# A nanobody against ribonuclease VapC

A surface that mixes oily and polar groups poses a double problem: a binder must cover the nonpolar side chains without stranding polar ones away from water. The site studied here, on ribonuclease VapC from Nitrospirillum amazonense, was such a surface, mostly helical, with phenylalanines and aliphatic residues among glutamines. Every structure was computed and every judgement of binding drawn from those models, with nothing measured.

Target sequence: MLTARRLYVDANIIIYFFKAGGVLQQKAIEAFSYAQANRIPLITSELTVAECLFGPHKAGNQALVEGYRQLFHELGIFQLVPIKLQTIEAAARLGAHHQIKLMDALHVATAIEAGCDSLLTNDLKIRAGVDVQIIQFSGL

Starting nanobody: QVQLQESGGGLVQAGGSLRLSCAVSGISLILNVIYWYRQAPGKQRELVAIIDRSGNTDYADSAKGRFTISRDNTKNTVYLQMDNLKPEDTAVYYCNAQLLIQFYWGQGTQVTVSS

This is the structural model for those sequences.
């Protein structure tokens, strides 16, 4: 059960939404459906767009490219946060301090800048000790 | 604007086949779970078939072994292949797309199976 008021969603969870079959896809659907039903804003970043689109472009999968583009740009399901230089600098500091990979630190810093109280991830290396509650997707 | 348009219905003799199509516009099919429902005159609408975003399918008992749901994400279209049709399959067939808690319905296509 999600207890968030503003939920940042990392790229892997959004990718699970499209992934063929399985428990991960079902959990992503349930999380996003719960957020919609409870009017919890779903937040992600411009970085997430790149992460989601890279694979489909490499594979030439235009249907999947269009699916992601519509999800991010047309349906209003996610609020996209631009990546500011200030946020990038904060990510470097945060990542170094908490021994978090730079990409993950960018997501965490963006979540903090966007006023998110929670970050939904399947990356077990992102742990408590940051200013946002880490919600492990596997524990849902 | 999201629209679902069914086609391929009509009159067919018992034992025959039809292929229904549901053309989806305004939203990518890959985002949706798709359902086929049917409603005979004077009866409640009933689920016939489901195809999820992963391509997994499920069928009502009345349709198992005779009907096949499939999709083509490049054409943004879902199909219902109906074989060995029976008079009790006579109904208006509706496609329905679900994106999370949102649902989109088509207008329906009539299938009539004569004995």
């Amino acid at each position: 059960m999600l207890t968030a008021r503003r939920l940042y969603v990392d790229a892997n969870i959004i990718i699970y939404f499209f992934k063929a079959g399985g428990v991960l896809q079902q959990k992503a659907i349930e999380a996003f459906s719960y957020a919609q039903a409870n009017r919890i804003p779903l937040i992600t970043s411009e970085l997430t767009v790149a992460e989601c689109l890279f694979g489909p472009h490499k594979a030439g999968n235009q249907a999947l490219v269009e699916g992601y583009r519509q999800l991010f740009h047309e349906l209003g399901i996610f609020q996209l946060v631009p990546i500011k230089l200030q946020t990038i600098e904060a990510a470097a500091r945060l990542g170094a301090h908490h021994q978090i990979k730079l990409m993950d630190a960018l997501h965490v810093a963006t979540a903090i800048e966007a006023g998110c109280d929670s970050l939904l991830t399947n990356d077990l290396k992102i742990r408590a000790g940051v200013d946002v509650q880490i919600i492990q997707f596997s524990g849902l | 604007q999201v629209q679902l348009q069914e086609s391929g219905g009509g009159l067919v003799q018992a034992g025959g086949s039809l292929r229904l199509s549901c053309a989806v516009s305004g939203i990518s099919l890959i985002l949706n779970v798709i359902y086929w429902y049917r409603q005979a005159p004077g009866k409640q609408r009933e689920l016939v078939a489901i195809i999820d975003r992963s391509g997994n399918t499920d069928y009502a008992d009345s349709a198992k072994g005779r009907f096949t749901i499939s999709r083509d994400n490049t054409k943004n279209t879902v199909y219902l292949q109906m074989d060995n049709l029976k008079p009790e399959d006579t109904a208006v067939y509706y496609c329905n797309a679900q994106l999370l808690i949102q649902f989109y319905w088509g207008q329906g296509t009539q299938v009539t199976v004569s004995s």

Residues are numbered sequentially along each chain, not by an antibody scheme. Each variant was built on the reference, the best design up to that point. The first reference, the starting nanobody, had no reliable predicted placement on the target.

## 1. Binder Ile30 to Thr

With Ile30 changed to Thr in CDR1, the variant ranked lower and was dropped. Neither design docked convincingly, so contacts could not explain the difference.

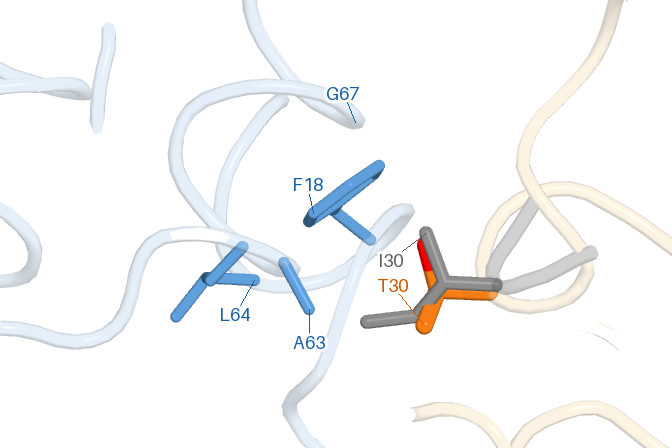
Ile30 to Thr near Phe18, Leu64 and Gly67, with the old side chain gray, the new one orange and target residues blue. Throughout, dashed lines are the polar contacts of just the one model drawn; the description keeps to bonds found in a majority of the models.

## 2. Binder Ser28 to Pro

Changing Ser28 to Pro in CDR1 improved the modelled interface greatly. A credible complex appeared, with Pro28 lying against the target's Phe18, Gly67, Gln70 and Leu75. Proline restricts the backbone and offers a nonpolar ring, so it may have both shaped the loop and fitted this patch. The variant became the reference.

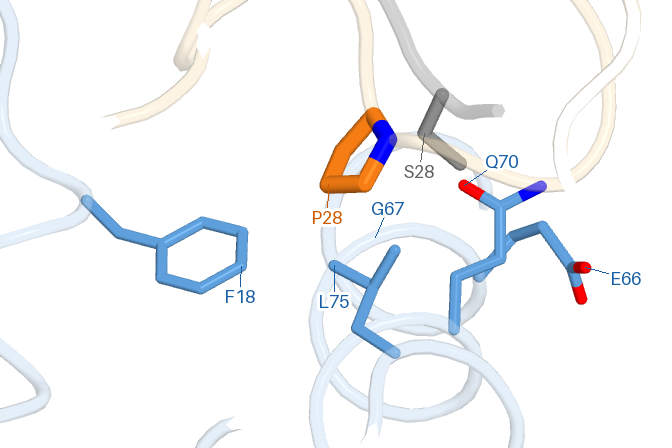
Ser28 to Pro, with target Phe18, Gly67, Gln70 and Leu75.

## 3. Binder Leu99 to Val

Leu99 to Val, in CDR3, was predicted to weaken binding sharply. Leucine had rested on the target's Leu75 and Ile77, whereas the variant had no dependable placement. Valine is also hydrophobic, but was probably too short to reach them. Leu99 stayed.

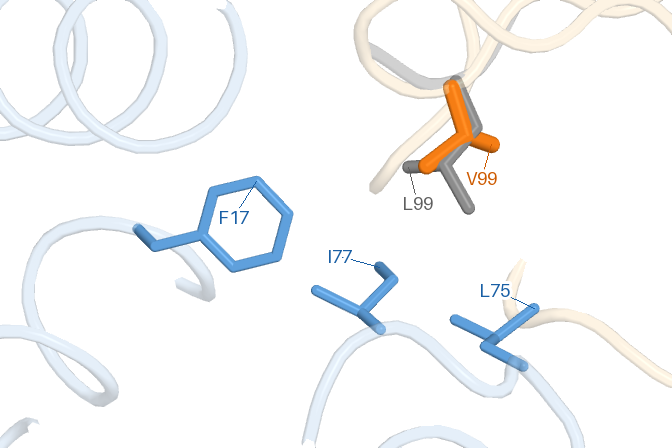
Leu99 to Val, with target Phe17, Leu75 and Ile77.

## 4. Binder Gly26 to Ala

The CDR1 change Gly26 to Ala ranked lower and was discarded. Both residues only grazed the target's Gln70, Glu74 and Leu75, but binder Ile30 lost its packing on target Phe18. The added methyl may have disfavored a loop shape open to glycine.

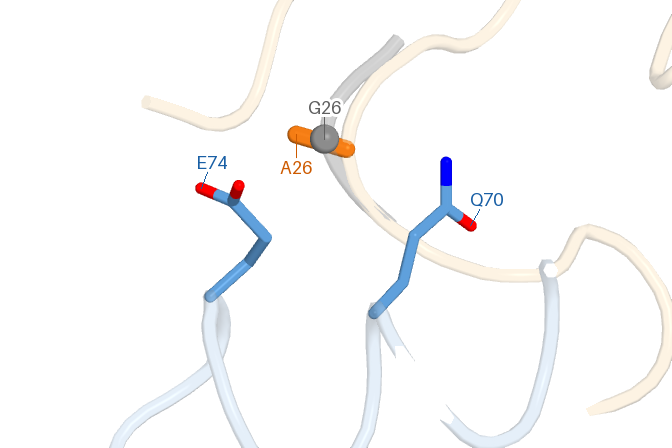
Gly26 to Ala, with target Gln70 and Glu74.

## 5. Binder Ile27 to Ser and Ile101 to Ser

Ile27 to Ser in CDR1 and Ile101 to Ser in CDR3 were together predicted to be very harmful. Ile27 had lain on target Leu75. Ile101 had covered target Ser33, Gln36 and Ala37, with a backbone hydrogen bond to Gln36. The variant no longer docked reliably, plausibly for want of nonpolar surface, though neither change could be blamed alone. Both were dropped.

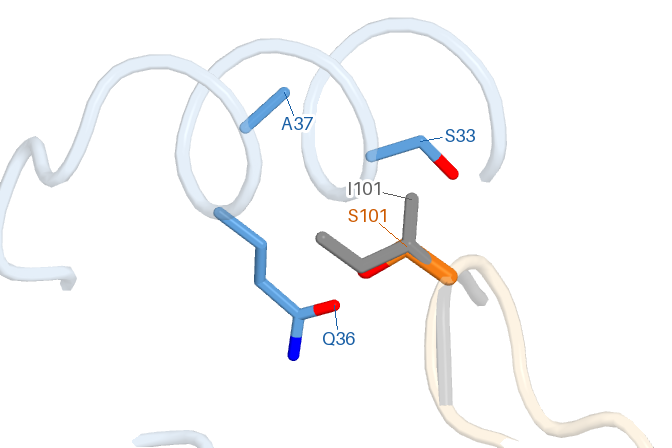
Ile101 to Ser laid onto the earlier design's pose, with target Ser33, Gln36 and Ala37.

## 6. Binder Gly26 to Asn and Leu100 to His

When Gly26 became Asn and CDR3's Leu100 became His, the modelled interface deteriorated severely. Gly26 had only skimmed the target, but Leu100 had nestled among its Phe17, Ile29, Phe32, Gln36 and Ile77. No trustworthy complex remained. A polar ring might suit that oily pocket poorly, but Asn26 could also have contributed. Neither was kept.

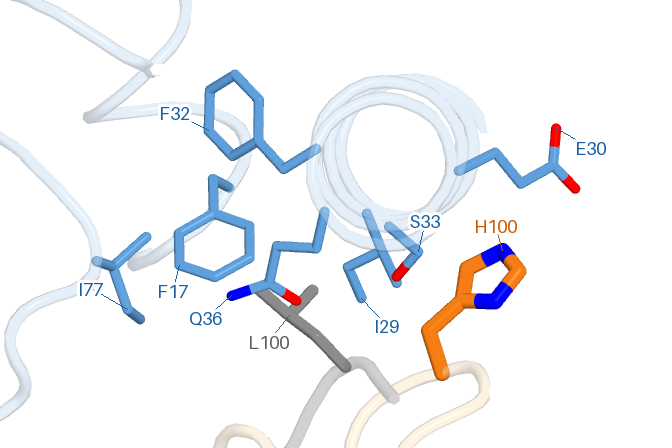
Leu100 to His, with target Phe17, Ile29, Phe32, Gln36 and Ile77.

## 7. Binder Arg53 to Ser and Ser54 to Gly

The CDR2 pair Arg53 to Ser and Ser54 to Gly was predicted to strengthen binding. Arg53 had leaned on target Ile29. Ser53 instead hydrogen-bonded to target Gln25, and the backbone of binder Ile30 gained a bond to that same glutamine. Position 54 brushed target Gly21 before and after. Better pairing of Gln25 may explain the gain, though this variant could not apportion credit. Both changes entered the reference.

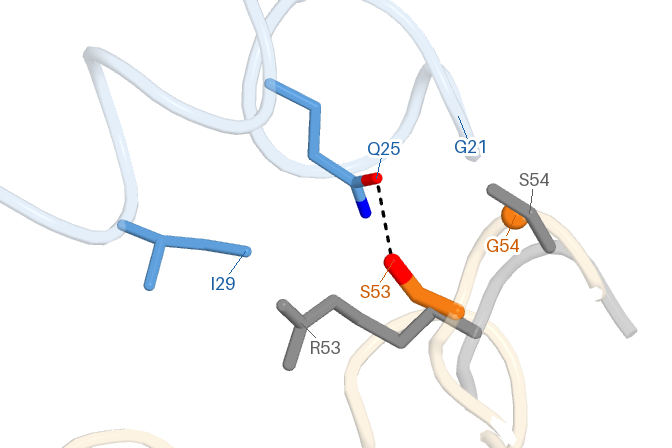
Arg53 to Ser and Ser54 to Gly, with target Gly21, Gln25 and Ile29.

## 8. Binder Ser53 to Asp

Ser53 to Asp ranked far lower. Serine's bond to target Gln25 gave way to a model with no settled placement. A carboxylate cannot donate a hydrogen bond as a hydroxyl can, and its charge may have been costly to shield from water. Ser53 remained.

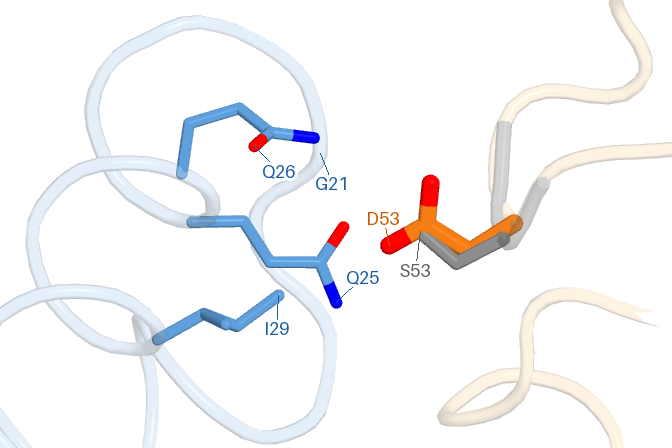
Ser53 to Asp, with target Gly21, Gln25, Gln26 and Ile29.

## 9. Binder Ile30 to Val

Ile30 to Val was predicted to be harmless, ranking about level with the reference. Valine preserved the packing on target Phe18 and the backbone bond to Gln25, and also met Ala20. Isoleucine's extra carbon seemed dispensable, but with no clear gain Ile30 was retained.

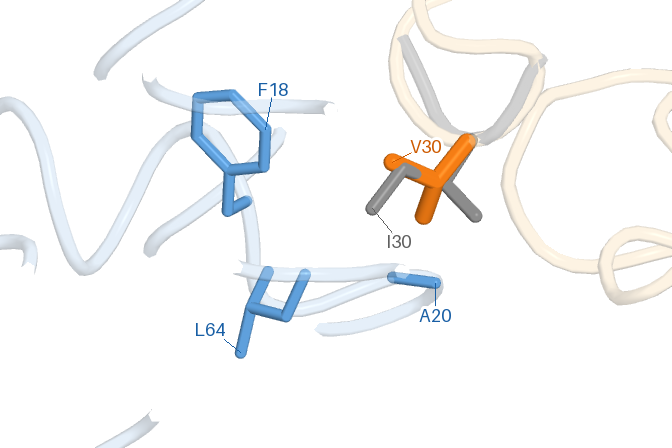
Ile30 to Val, with target Phe18, Ala20 and Leu64.

## 10. Binder Ile101 to Tyr

Replacing Ile101 with Tyr made the modelled interface deteriorate markedly. Tyrosine still touched target Gln36, but the backbone bond to it was gone, as was the packing on Ser33 and Ala37. The ring was probably too bulky to let the loop lie close to this helix. The change was rejected.

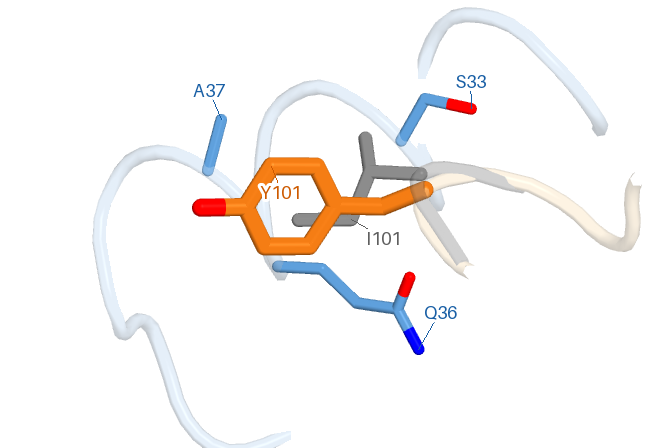
Ile101 to Tyr, with target Ser33, Gln36 and Ala37.

## 11. Binder Leu31 to Ala

In CDR1, Leu31 to Ala was predicted to weaken binding. Leucine had spanned target Phe17 and Phe18, while alanine reached only Phe17. A new contact between binder Ile30 and target Ala20 apparently did not make up for the lost aromatic packing. Leu31 stayed.

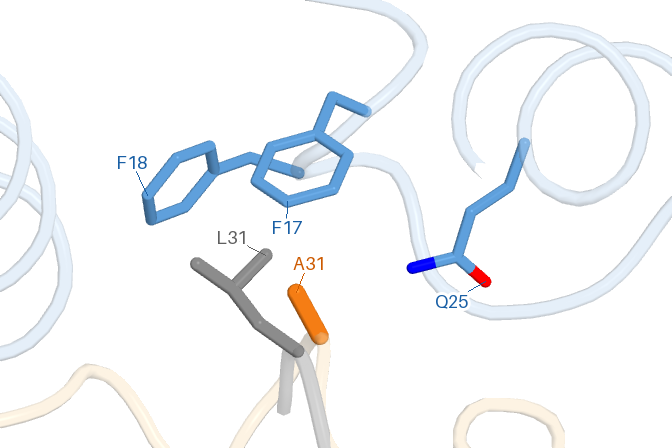
Leu31 to Ala, with target Phe17, Phe18 and Gln25.

## 12. Binder Gly26 to Gln and Ser53 to Tyr

A variant combining Gly26 to Gln with Ser53 to Tyr ranked lower and was set aside. Gln26, like glycine, made only glancing contact with target Gln70, Glu74 and Leu75. Tyr53 traded serine's bond to target Gln25 for packing on Ile29. Either that trade or the loss of glycine's flexibility could have been responsible.

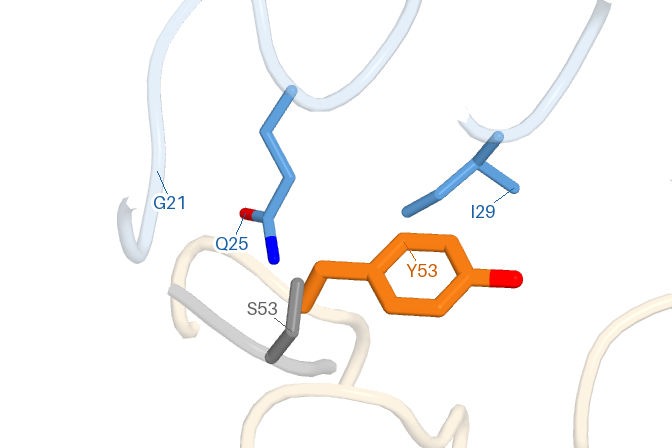
Ser53 to Tyr, with target Gly21, Gln25 and Ile29.

## 13. Binder Leu31 to Thr

Leu31 to Thr was predicted to be highly harmful. Where leucine had covered target Phe17 and Phe18, threonine left the nanobody without a convincing placement. Since the smaller alanine had cost less, lost bulk seemed an incomplete explanation, and the hydroxyl or the branch beside the backbone may have mattered. The reference stood.

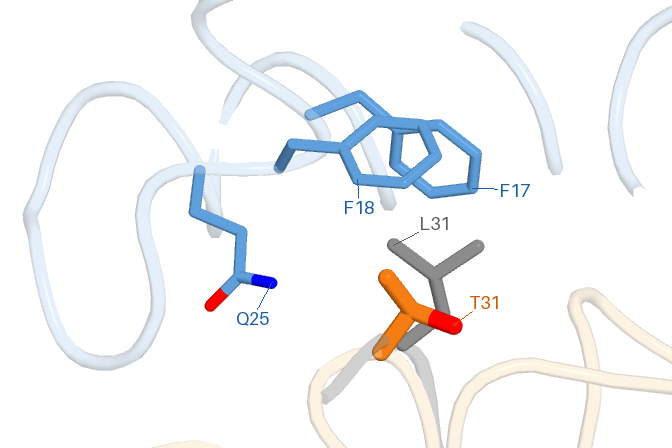
Leu31 to Thr laid onto the earlier design's pose, with target Phe17, Phe18 and Gln25.

## 14. Binder Leu100 to Phe

The modelled interface deteriorated drastically on changing Leu100 to Phe. Leucine's seat among target Phe17, Ile29, Phe32, Gln36 and Ile77 was lost, with no reliable docking in its place. Phenylalanine is amply hydrophobic, so the pocket probably selected for shape, disfavoring a flat, rigid ring. Leu100 was kept.

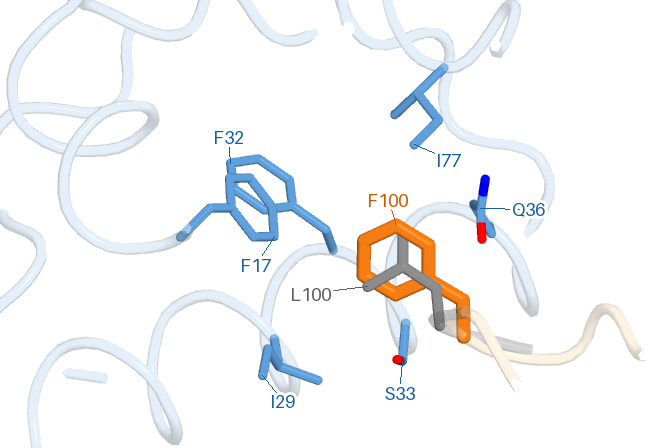
Leu100 to Phe, with target Phe17, Ile29, Phe32, Gln36 and Ile77.

## 15. Binder Ser53 to Arg

Returning Ser53 to Arg ranked lower. Arginine regained its contact with target Ile29, but the bonds to target Gln25 from both position 53 and the binder's Ile30 backbone disappeared. Because Gly54 was still present, this showed that serine itself contributed, probably by pairing with Gln25. Ser53 was retained.

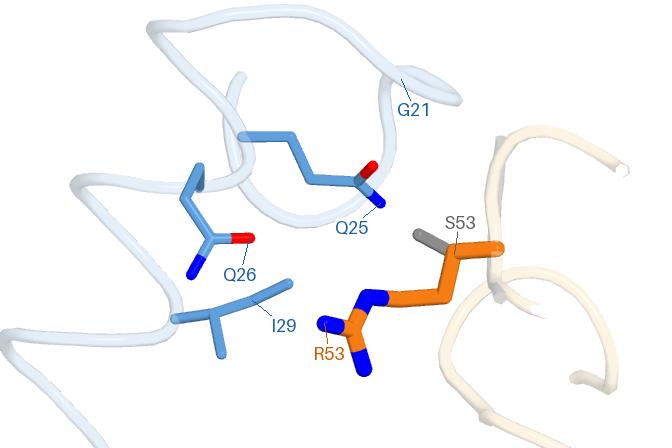
Ser53 to Arg, with target Gly21, Gln25, Gln26 and Ile29.

## 16. Binder Ile27 to Thr

Ile27 to Thr was predicted to be helpful. Threonine sat on target Leu75 as isoleucine had, and binder Ile30 picked up target Ala20. The smaller branched residue may have let CDR1 settle differently, although Ala20 contact had appeared before without a gain, so the contacts explained little. Thr27 joined the reference.

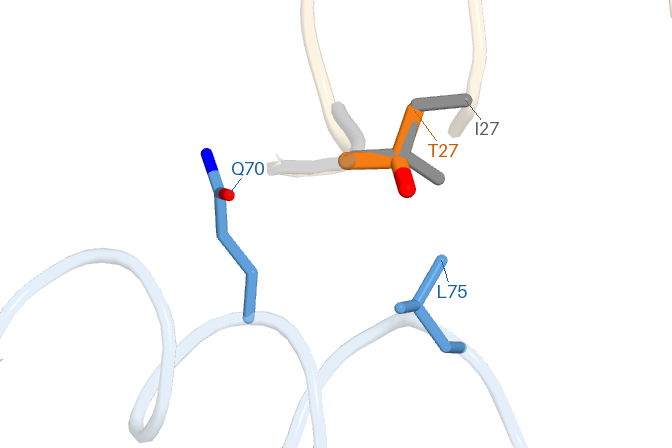
Ile27 to Thr, with target Gln70 and Leu75.

## 17. Binder Ile30 to Tyr and Ser53 to Leu

Together, Ile30 to Tyr and Ser53 to Leu ranked far lower. Tyr30 scarcely reached target Phe18 and lacked isoleucine's Ala20 contact and backbone bond to Gln25. Leu53 lay on target Ile29 instead of bonding to Gln25, and binder Thr27 came away from target Leu75. The added bulk may have displaced CDR1, but the two effects could not be separated. Both changes were discarded.

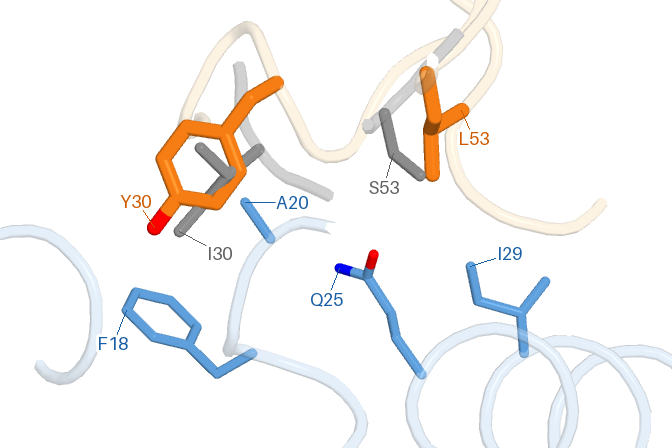
Ile30 to Tyr and Ser53 to Leu, with target Phe18, Ala20, Gln25 and Ile29.

## 18. Binder Leu31 to Val

Leu31 to Val was predicted to weaken binding greatly, and was dropped. Leucine's packing on target Phe17 and Phe18 gave way to an uncertain placement. Valine resembles threonine without the hydroxyl, and both fared worse than alanine, suggesting that branching next to the backbone was the shared problem.

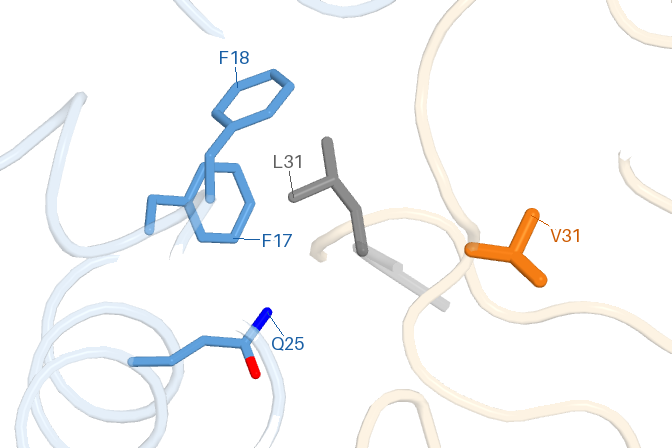
Leu31 to Val laid onto the earlier design's pose, with target Phe17, Phe18 and Gln25.

## The resulting design

Variant 16 was the best overall, carrying Ile27 to Thr, Ser28 to Pro, Arg53 to Ser and Ser54 to Gly. It ranked far above the start and had a confidently predicted interface.

Final nanobody: QVQLQESGGGLVQAGGSLRLSCAVSGTPLILNVIYWYRQAPGKQRELVAIIDSGGNTDYADSAKGRFTISRDNTKNTVYLQMDNLKPEDTAVYYCNAQLLIQFYWGQGTQVTVSS

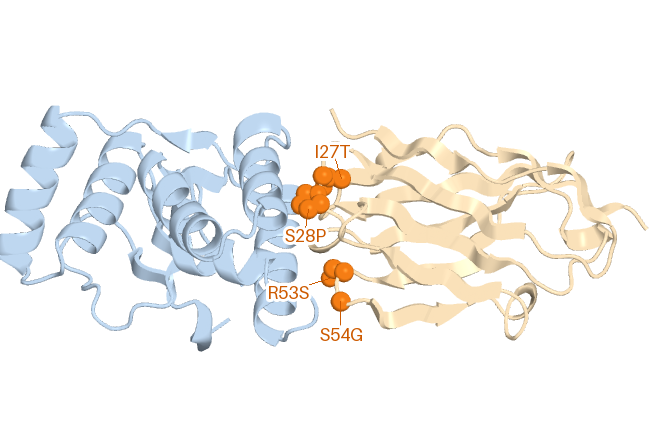
The whole final complex, with the target pale blue, the binder pale orange and side chains that differ from the start as orange spheres.

## What this target wants from a binder

The predictions favored closely fitted nonpolar side chains on CDR1 and CDR3. In CDR1, that meant Pro28 against the target's Phe18, Gly67 and Gln70, Leu31 across its Phe17 and Phe18, and Ile or Val at binder position 30. Threonine at binder position 27 sufficed to cover target Leu75. In CDR3, Leu99 suited the target's Leu75 and Ile77, Leu100 its pocket lined by Phe17, Ile29, Phe32 and Ile77, and Ile101 its helix face at Ser33, Gln36 and Ala37.

The favored polar contacts were to the target's glutamines: Gln25 paired with binder Ser53 and the Ile30 backbone, and Gln36 with the Ile101 backbone.

On the binder, the models argued against aromatic rings at 100 and 101, shortening Leu99 or Leu31 (especially to a residue branched beside the backbone), and charged or bulky residues at 53. Glycine remained preferred at 26, though only alanine was tried there alone.